# Designing a minibinder for an Imm30 family immunity protein

The target is an Imm30 family immunity protein from Psychrobacillus.

Target sequence: MNVRSELKKIYSNRLLQSPTEVSEFEKALDNLINLGKTSIITELCMVFDDDTERYEVMFGLVHGIEHLYKESIEEGVYLIALAVPSIIDRAREWMEVLHFRILNHEQVRSIYANELTK

Starting minibinder: MSLLEEVEESLEALRRRRARGSERTAIENLAILVEALEENPEAYEKFKRVVEEERREMGPGLPLEPDDFLYLAYRVERDNPRYFDGLR

Co-folded model of the target and the binder:
Amino acid sequence: MNVRSELKKIYSNRLLQSPTEVSEFEKALDNLINLGKTSIITELCMVFDDDTERYEVMFGLVHGIEHLYKESIEEGVYLIALAVPSIIDRAREWMEVLHFRILNHEQVRSIYANELTK
Amino acid sequence: MSLLEEVEESLEALRRRRARGSERTAIENLAILVEALEENPEAYEKFKRVVEEERREMGPGLPLEPDDFLYLAYRVERDNPRYFDGLR
């Protein structure tokens, strides 16, 4: 499997305007997430687009990214932050979705609580 | 609290917030999901298994929100097209 090729495929189908685009998007997403590499999170974030036709399908990308960083939320936050400058104009609403979900994560709340008690 | 009650609470929370346009679609889809879960025991059991697997896989740190329920319902409907008629 060629990671760059799968990233191009998922990106080119991101608007999800047809059943074919949905199928190609979901196949590429499965391939990329099954690699289990947190290092591709920044590149996965490039795929988000506020103009996508299928919110529930694009939410699968949120789910996949969260799966990749579930053991290391600090790494996930860092890698997502790296993508923000490149995609904020195209994917502001999706970045907000990720941001709020990170703030709701139990580990994030615990880290902040610990810092306040020092 | 049962899974149905959790989905119902998500729906009511969105309704109280005076949802924006995209959240209105989520409200409509959650209402369809609640109705399907009430009326179709086979769909309810399948959805429950998918939700339980999701919780096990993702662990305790990430609570399930309205978008999670809708995504999981989408996956169930994709594999079982007649369970959640009308879901968008």

All structures and binding outcomes here are predicted from models of the complex, not measured.

## Design 1

Problem: In the starting binder, the first baseline, Glu57 (helix 3) hydrogen-bonds to target His67 and Lys70, while Tyr71 (helix 4) lies against target Phe59, Gly60 and His63. What do E57F and Y71K do?

Solution: Predicted affinity falls sharply, and no reliable complex emerges. Phenylalanine lacks glutamate's hydrogen-bonding side chain and lysine lacks tyrosine's flat ring, so either could be responsible.

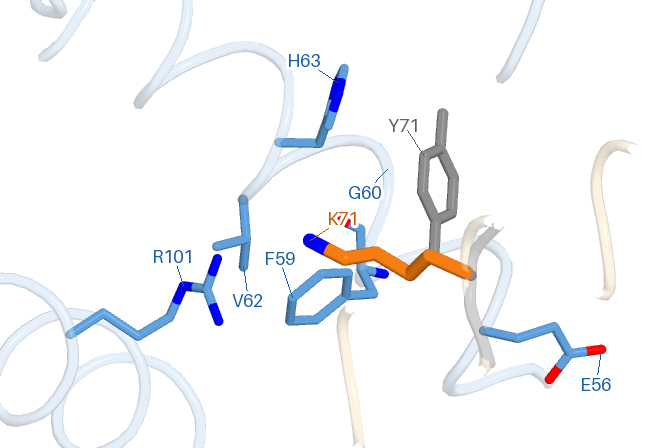
Y71K near target Phe59, Gly60 and His63, with the old side chain gray, the new one orange and target residues blue. Each close-up shows one of several predicted models, with close polar atoms joined by dashes; a bond that most other predictions lack is treated as absent in the text.

## Design 2

Problem: Binder Ser22 and Thr25, in helix 2, make no consistent target contact. What follows from S22G and T25S?

Solution: The pair is predicted to strengthen binding greatly and enters the baseline. Gly22 grazes target Thr52, Glu53, Tyr55 and Glu56, while Ser25 stays clear. Binder Arg20 and Glu23 now meet target Tyr55, and binder Ala26 meets target Glu56, though helix 3 gives up some contact. Smaller residues may let helix 2 settle closer.

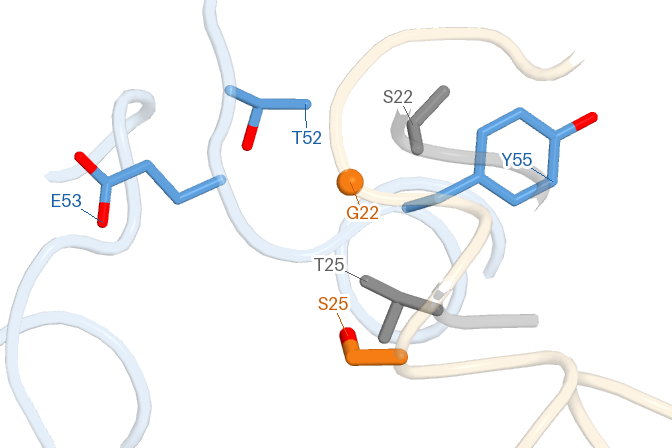
S22G and T25S beside target Thr52, Glu53 and Tyr55.

## Design 3

Problem: Binder Glu57 hydrogen-bonds to target His67 and now forms a salt bridge with Lys70. Binder Tyr74 (helix 4) hydrogen-bonds to target Glu26 and rests on Glu56 and Val57. How do E57Q and Y74V fare?

Solution: Predicted affinity drops steeply, with no trustworthy pose. Glutamine removes a charge, and valine has neither tyrosine's reach nor its hydroxyl; either loss may matter.

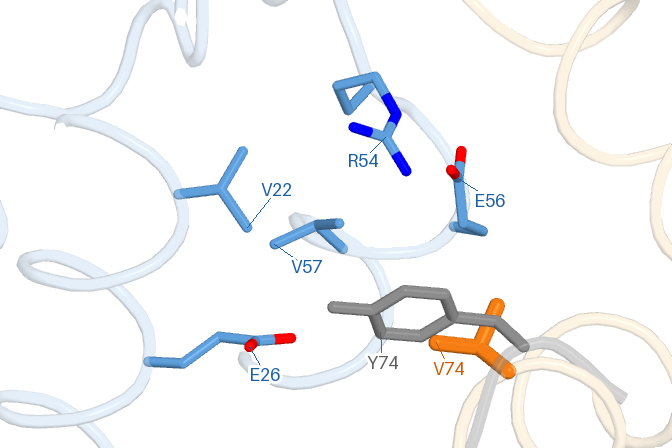
Y74V near target Glu26, Glu56 and Val57.

## Design 4

Problem: Binder Arg17 (helix 1) brushes target Tyr55, and binder Glu54 (helix 3) touches and hydrogen-bonds to target His63. What about R17L with E54Y?

Solution: These swaps are predicted to weaken binding. Tyr54 still lies against target His63, whose hydrogen bond now comes from binder Asp68. Leu17 makes no lasting contact, and binder Arg20 leaves target Tyr55. These shifts do not reveal which swap costs more.

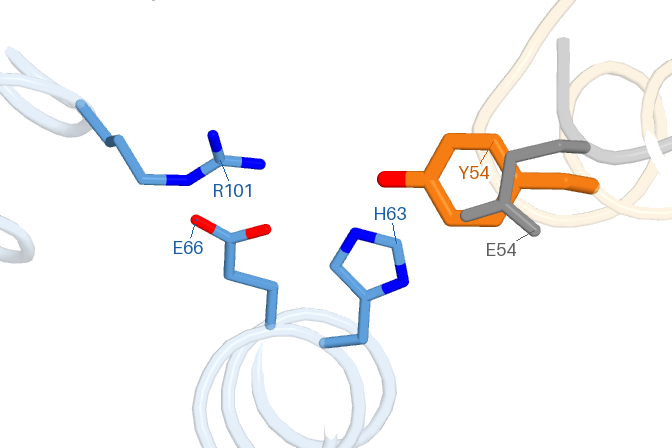
E54Y with target His63, Glu66 and Arg101.

## Design 5

Problem: Binder Pro63 sits in a loop without regular target contact, while Tyr71 covers target Phe59, Gly60 and His63. What happens with P63I and Y71R?

Solution: Predicted affinity falls a long way, and the binder's placement is uncertain. Charged, flexible arginine may suit this aromatic patch poorly, and losing proline could loosen the loop.

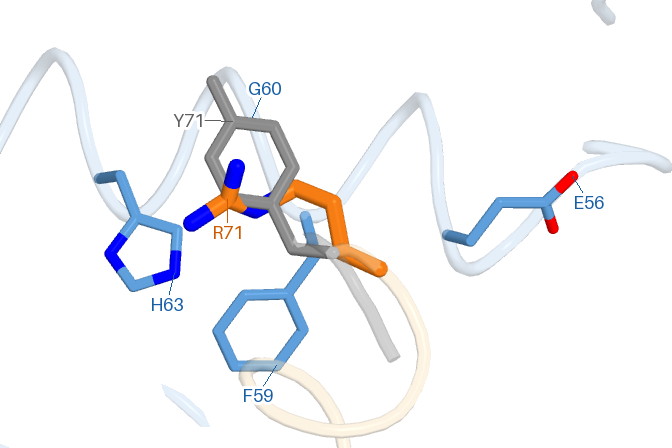
Y71R near target Phe59, Gly60 and His63.

## Design 6

Problem: Binder Arg17 skims target Tyr55, the binder's loop residue Gly61 skims target Glu106, and Tyr71 occupies the target's Phe59 patch. What do R17H, G61Y and Y71M bring?

Solution: The trio is predicted to weaken binding severely, leaving no dependable pose. Methionine is hydrophobic but may not replace a ring lying over target Gly60. Tyrosine at 61 could also strain the loop.

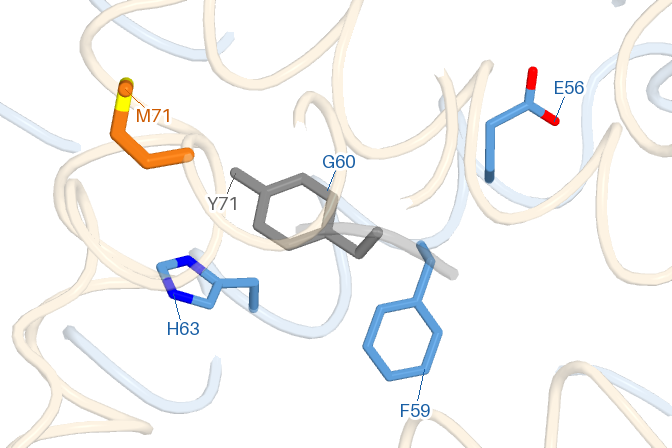
Y71M near target Phe59, Gly60 and His63.

## Design 7

Problem: In binder helix 3, Glu54 hydrogen-bonds to target His63 and Met58 touches target Glu66. In the following loop, Leu62 touches target His105. What results from E54F, M58F and L62F?

Solution: Predicted affinity rises, and all three join the baseline. Phe54 rests on target His63, Phe58 on His63, Glu66 and His67, and Phe62 on Glu66, Tyr69, Lys70 and His105. Binder Asp68 gains a hydrogen bond to target His63. The rings probably cover this histidine-rich surface more fully, though their separate contributions are unknown.

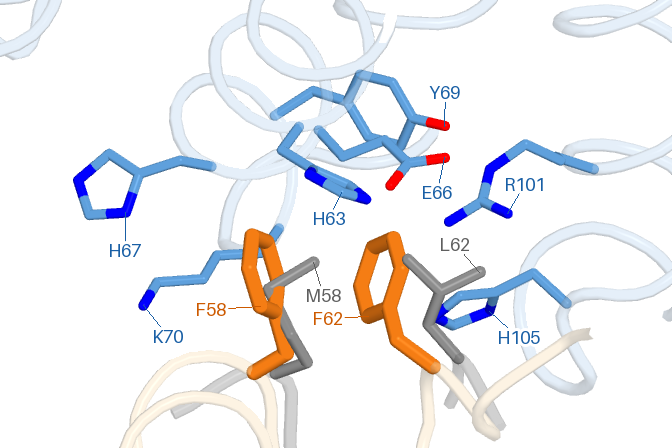
L62F and M58F among target His63, Glu66, His67, Tyr69, Lys70 and His105.

## Design 8

Problem: Binder Glu8 (helix 1) and Asn29 (helix 2) have no stable target contacts, while Glu57 hydrogen-bonds to target His67 and, through a backbone bond, Lys70. How do E8R, N29A and E57D compare?

Solution: Predicted affinity is far lower, with no credible pose. Aspartate keeps the charge at shorter reach, and the other swaps might disturb the binder itself, so the cause is unclear.

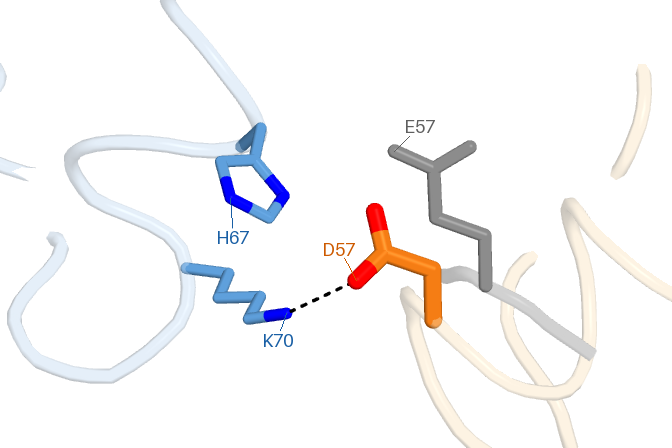
E57D beside target His67 and Lys70.

## Design 9

Problem: Binder Glu9 and Arg16 (helix 1) and Gly86 (helix 5) make no persistent target contact. What is the effect of E9A, R16S and G86P?

Solution: They are predicted to weaken binding greatly, and the complex is poorly defined. Contacts offer no explanation, but proline may distort helix 5, or the lost charges may have supported the fold.

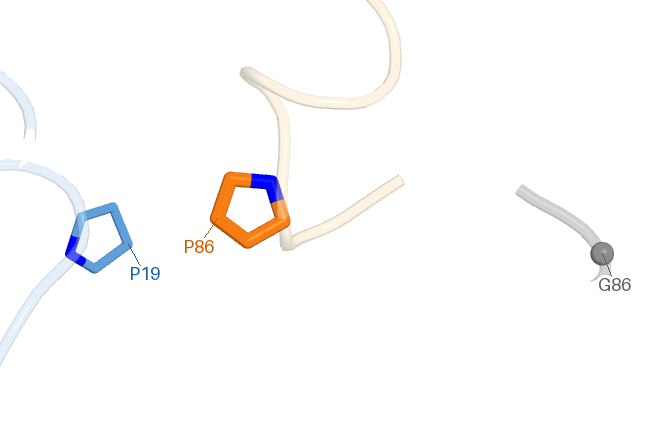
G86P with target Pro19.

## Design 10

Problem: Binder Phe58 lies on target His63, Glu66 and His67, and Gly61 grazes target His105 and Glu106. Where do F58L and G61L lead?

Solution: Predicted affinity plunges, and no convincing pose remains. Leucine offers less flat surface at 58, and at 61 it may crowd the target or restrict the loop.

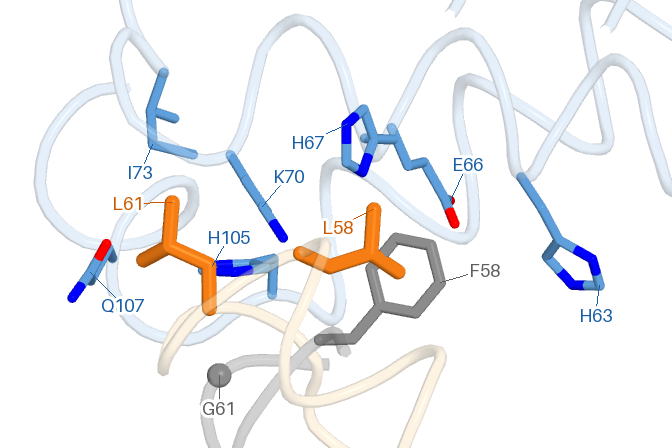
F58L and G61L near target His63, Glu66, His67 and His105.

## Design 11

Problem: The binder's loop residue Glu65 forms a salt bridge with target Arg101 and a hydrogen bond with Asn104. In helix 4, Tyr74 hydrogen-bonds to target Glu26 and Arg78 pairs with its charge. What do E65Q, Y74F and R78Q do?

Solution: Together they are predicted to weaken binding drastically, without a reliable pose. Each removes a charge or hydroxyl used at the interface, so similar shape is apparently not enough.

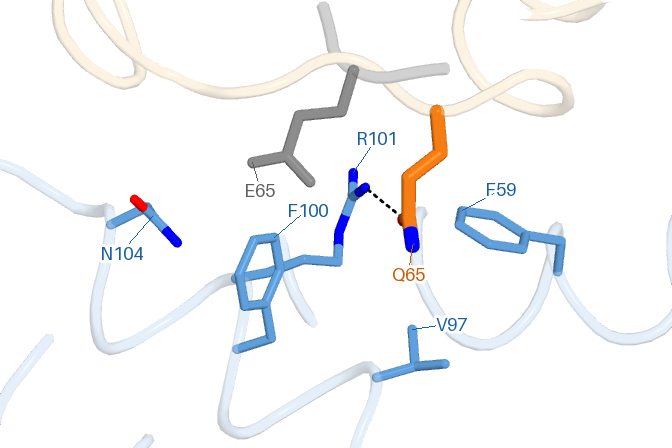
E65Q near target Arg101 and Asn104.

## Design 12

Problem: Binder Glu23 (helix 2) touches target Tyr55. In helix 4, Asp67 hydrogen-bonds to that tyrosine and touches target Phe59, while Asp68 links target His63 and Arg101. How do E23L, D67S and D68H fare?

Solution: Predicted affinity falls heavily, and the pose is unresolved. Removing the aspartates plausibly breaks their polar network, including the salt bridge to target Arg101, though Leu23 may contribute.

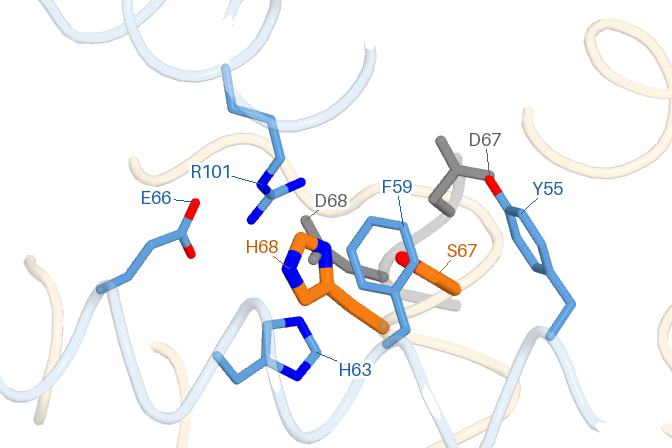
D67S and D68H near target Tyr55, Phe59, His63 and Arg101.

## Design 13

Problem: Binder Ala26 (helix 2) sits against target Glu56, and Asp68 bonds to target His63 and Arg101. What happens with A26L and D68E?

Solution: A large fall in affinity is predicted, with no secure placement. Both swaps add bulk: leucine may push helix 2 away, while glutamate may alter the geometry despite keeping the charge.

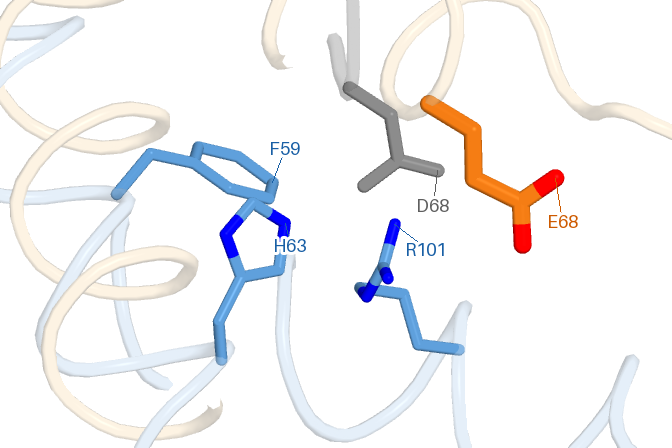
D68E near target Phe59, His63 and Arg101.

## Design 14

Problem: Binder Glu57 bonds to target His67 and Lys70, Glu65 to target Arg101 and Asn104, and Leu70 (helix 4) touches target Tyr55. What comes of E57D, E65D and L70F?

Solution: Predicted affinity falls. Asp57 keeps its hydrogen bonds and adds a salt bridge to target Lys70. Asp65 holds target Arg101 but loses Asn104. Phe70 spans target Tyr55 and Glu56, while binder Asp67 loses its hydrogen bond to Tyr55. These losses may outweigh the gains, which include binder Arg20 reaching target Glu93 and binder Asn29 reaching target Glu56.

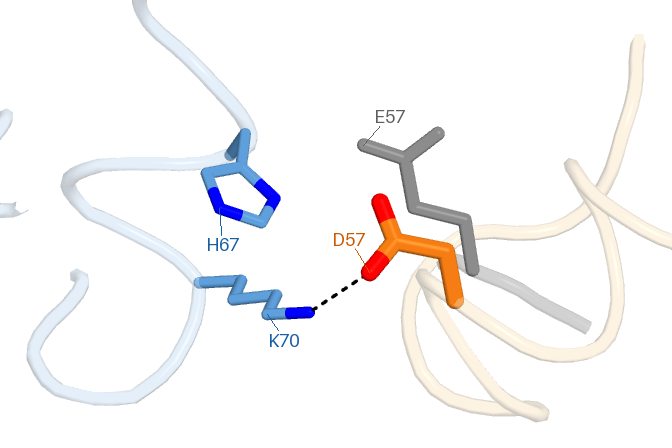
E57D with target His67 and Lys70.

## Design 15

Problem: Binder Gly22 lightly touches target Glu53, Tyr55 and Glu56, and Phe58 covers target His63, Glu66 and His67. What do G22Y and F58H change?

Solution: They are predicted to weaken binding substantially, and the binder shifts. Tyr22 meets target Tyr55, but binder Glu23 and Ala26 lose their contacts, suggesting that the ring props helix 2 away. His58 hydrogen-bonds to target Glu66 and, through a backbone bond, His105, but leaves His63 and His67.

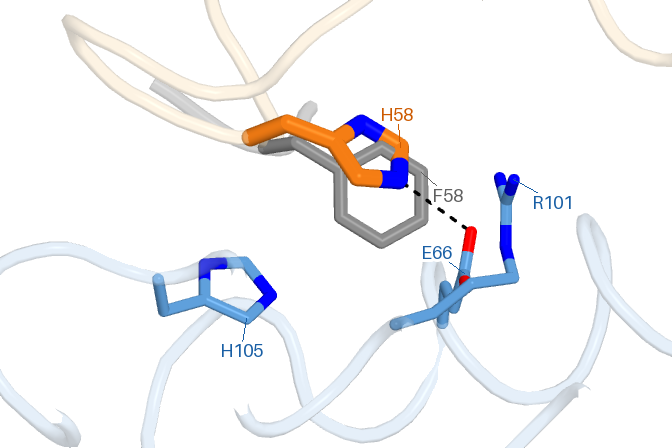
F58H near target Glu66, Arg101 and His105.

## Design 16

Problem: Binder Glu23 rests on target Tyr55, and Asp68 bonds to target His63 and Arg101. What follows from E23D and D68E?

Solution: Predicted affinity drops sharply as the binder moves. Asp23 no longer reaches the target. Glu68 keeps its partners and adds target Phe59, but binder Ala26 leaves target Glu56, and binder Glu57 and Phe58 lose their hydrogen bond and packing, respectively, with target His67. The altered side-chain lengths may favor a position that fits less well elsewhere.

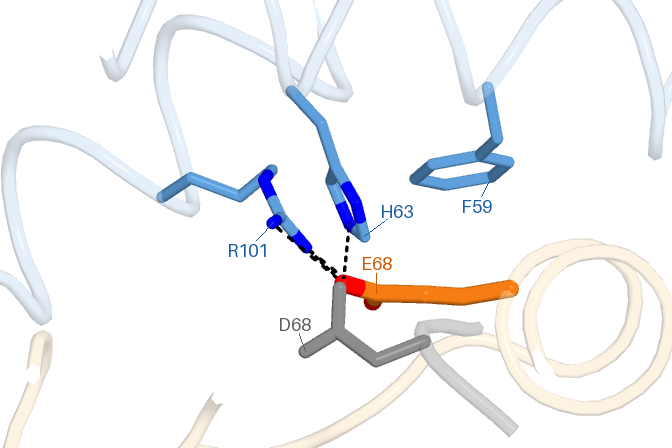
D68E with target Phe59, His63 and Arg101.

## What this target wants

Design 7 is the best overall. It carries S22G, T25S, E54F, M58F and L62F, and has a confidently modelled interface and much higher predicted affinity than the start.

Final sequence: MSLLEEVEESLEALRRRRARGGERSAIENLAILVEALEENPEAYEKFKRVVEEFRREFGPGFPLEPDDFLYLAYRVERDNPRYFDGLR

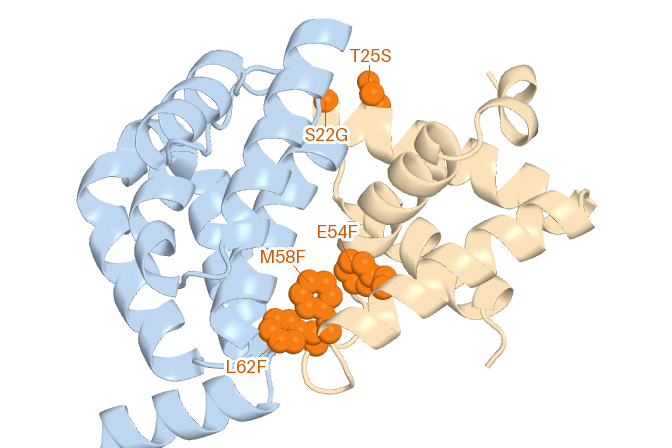
The final complex, with the target pale blue, the binder pale orange and side chains changed from the start as orange spheres.

Because the swaps come in groups, preferences at single positions are inferences. The predictions favor phenylalanines at binder positions 54, 58 and 62, covering the target from His63 to Lys70 and reaching His105. They favor keeping binder Tyr71 over target Phe59, Gly60 and His63, and binder Tyr74 and Arg78 against target Glu26.

Acidic binder residues supply the other polar links: Glu57 to target His67 and Lys70, Glu65 to Arg101 and Asn104, Asp67 to Tyr55, and Asp68 to His63 and Arg101. Around target Tyr55 and Glu56, the models favor small binder residues at 22, 25 and 26, with Glu23 and Leu70 resting on the tyrosine.

The predictions argue against adding bulk at binder positions 22, 26 or 61, replacing the interface rings, and neutralizing or resizing the charged contacts.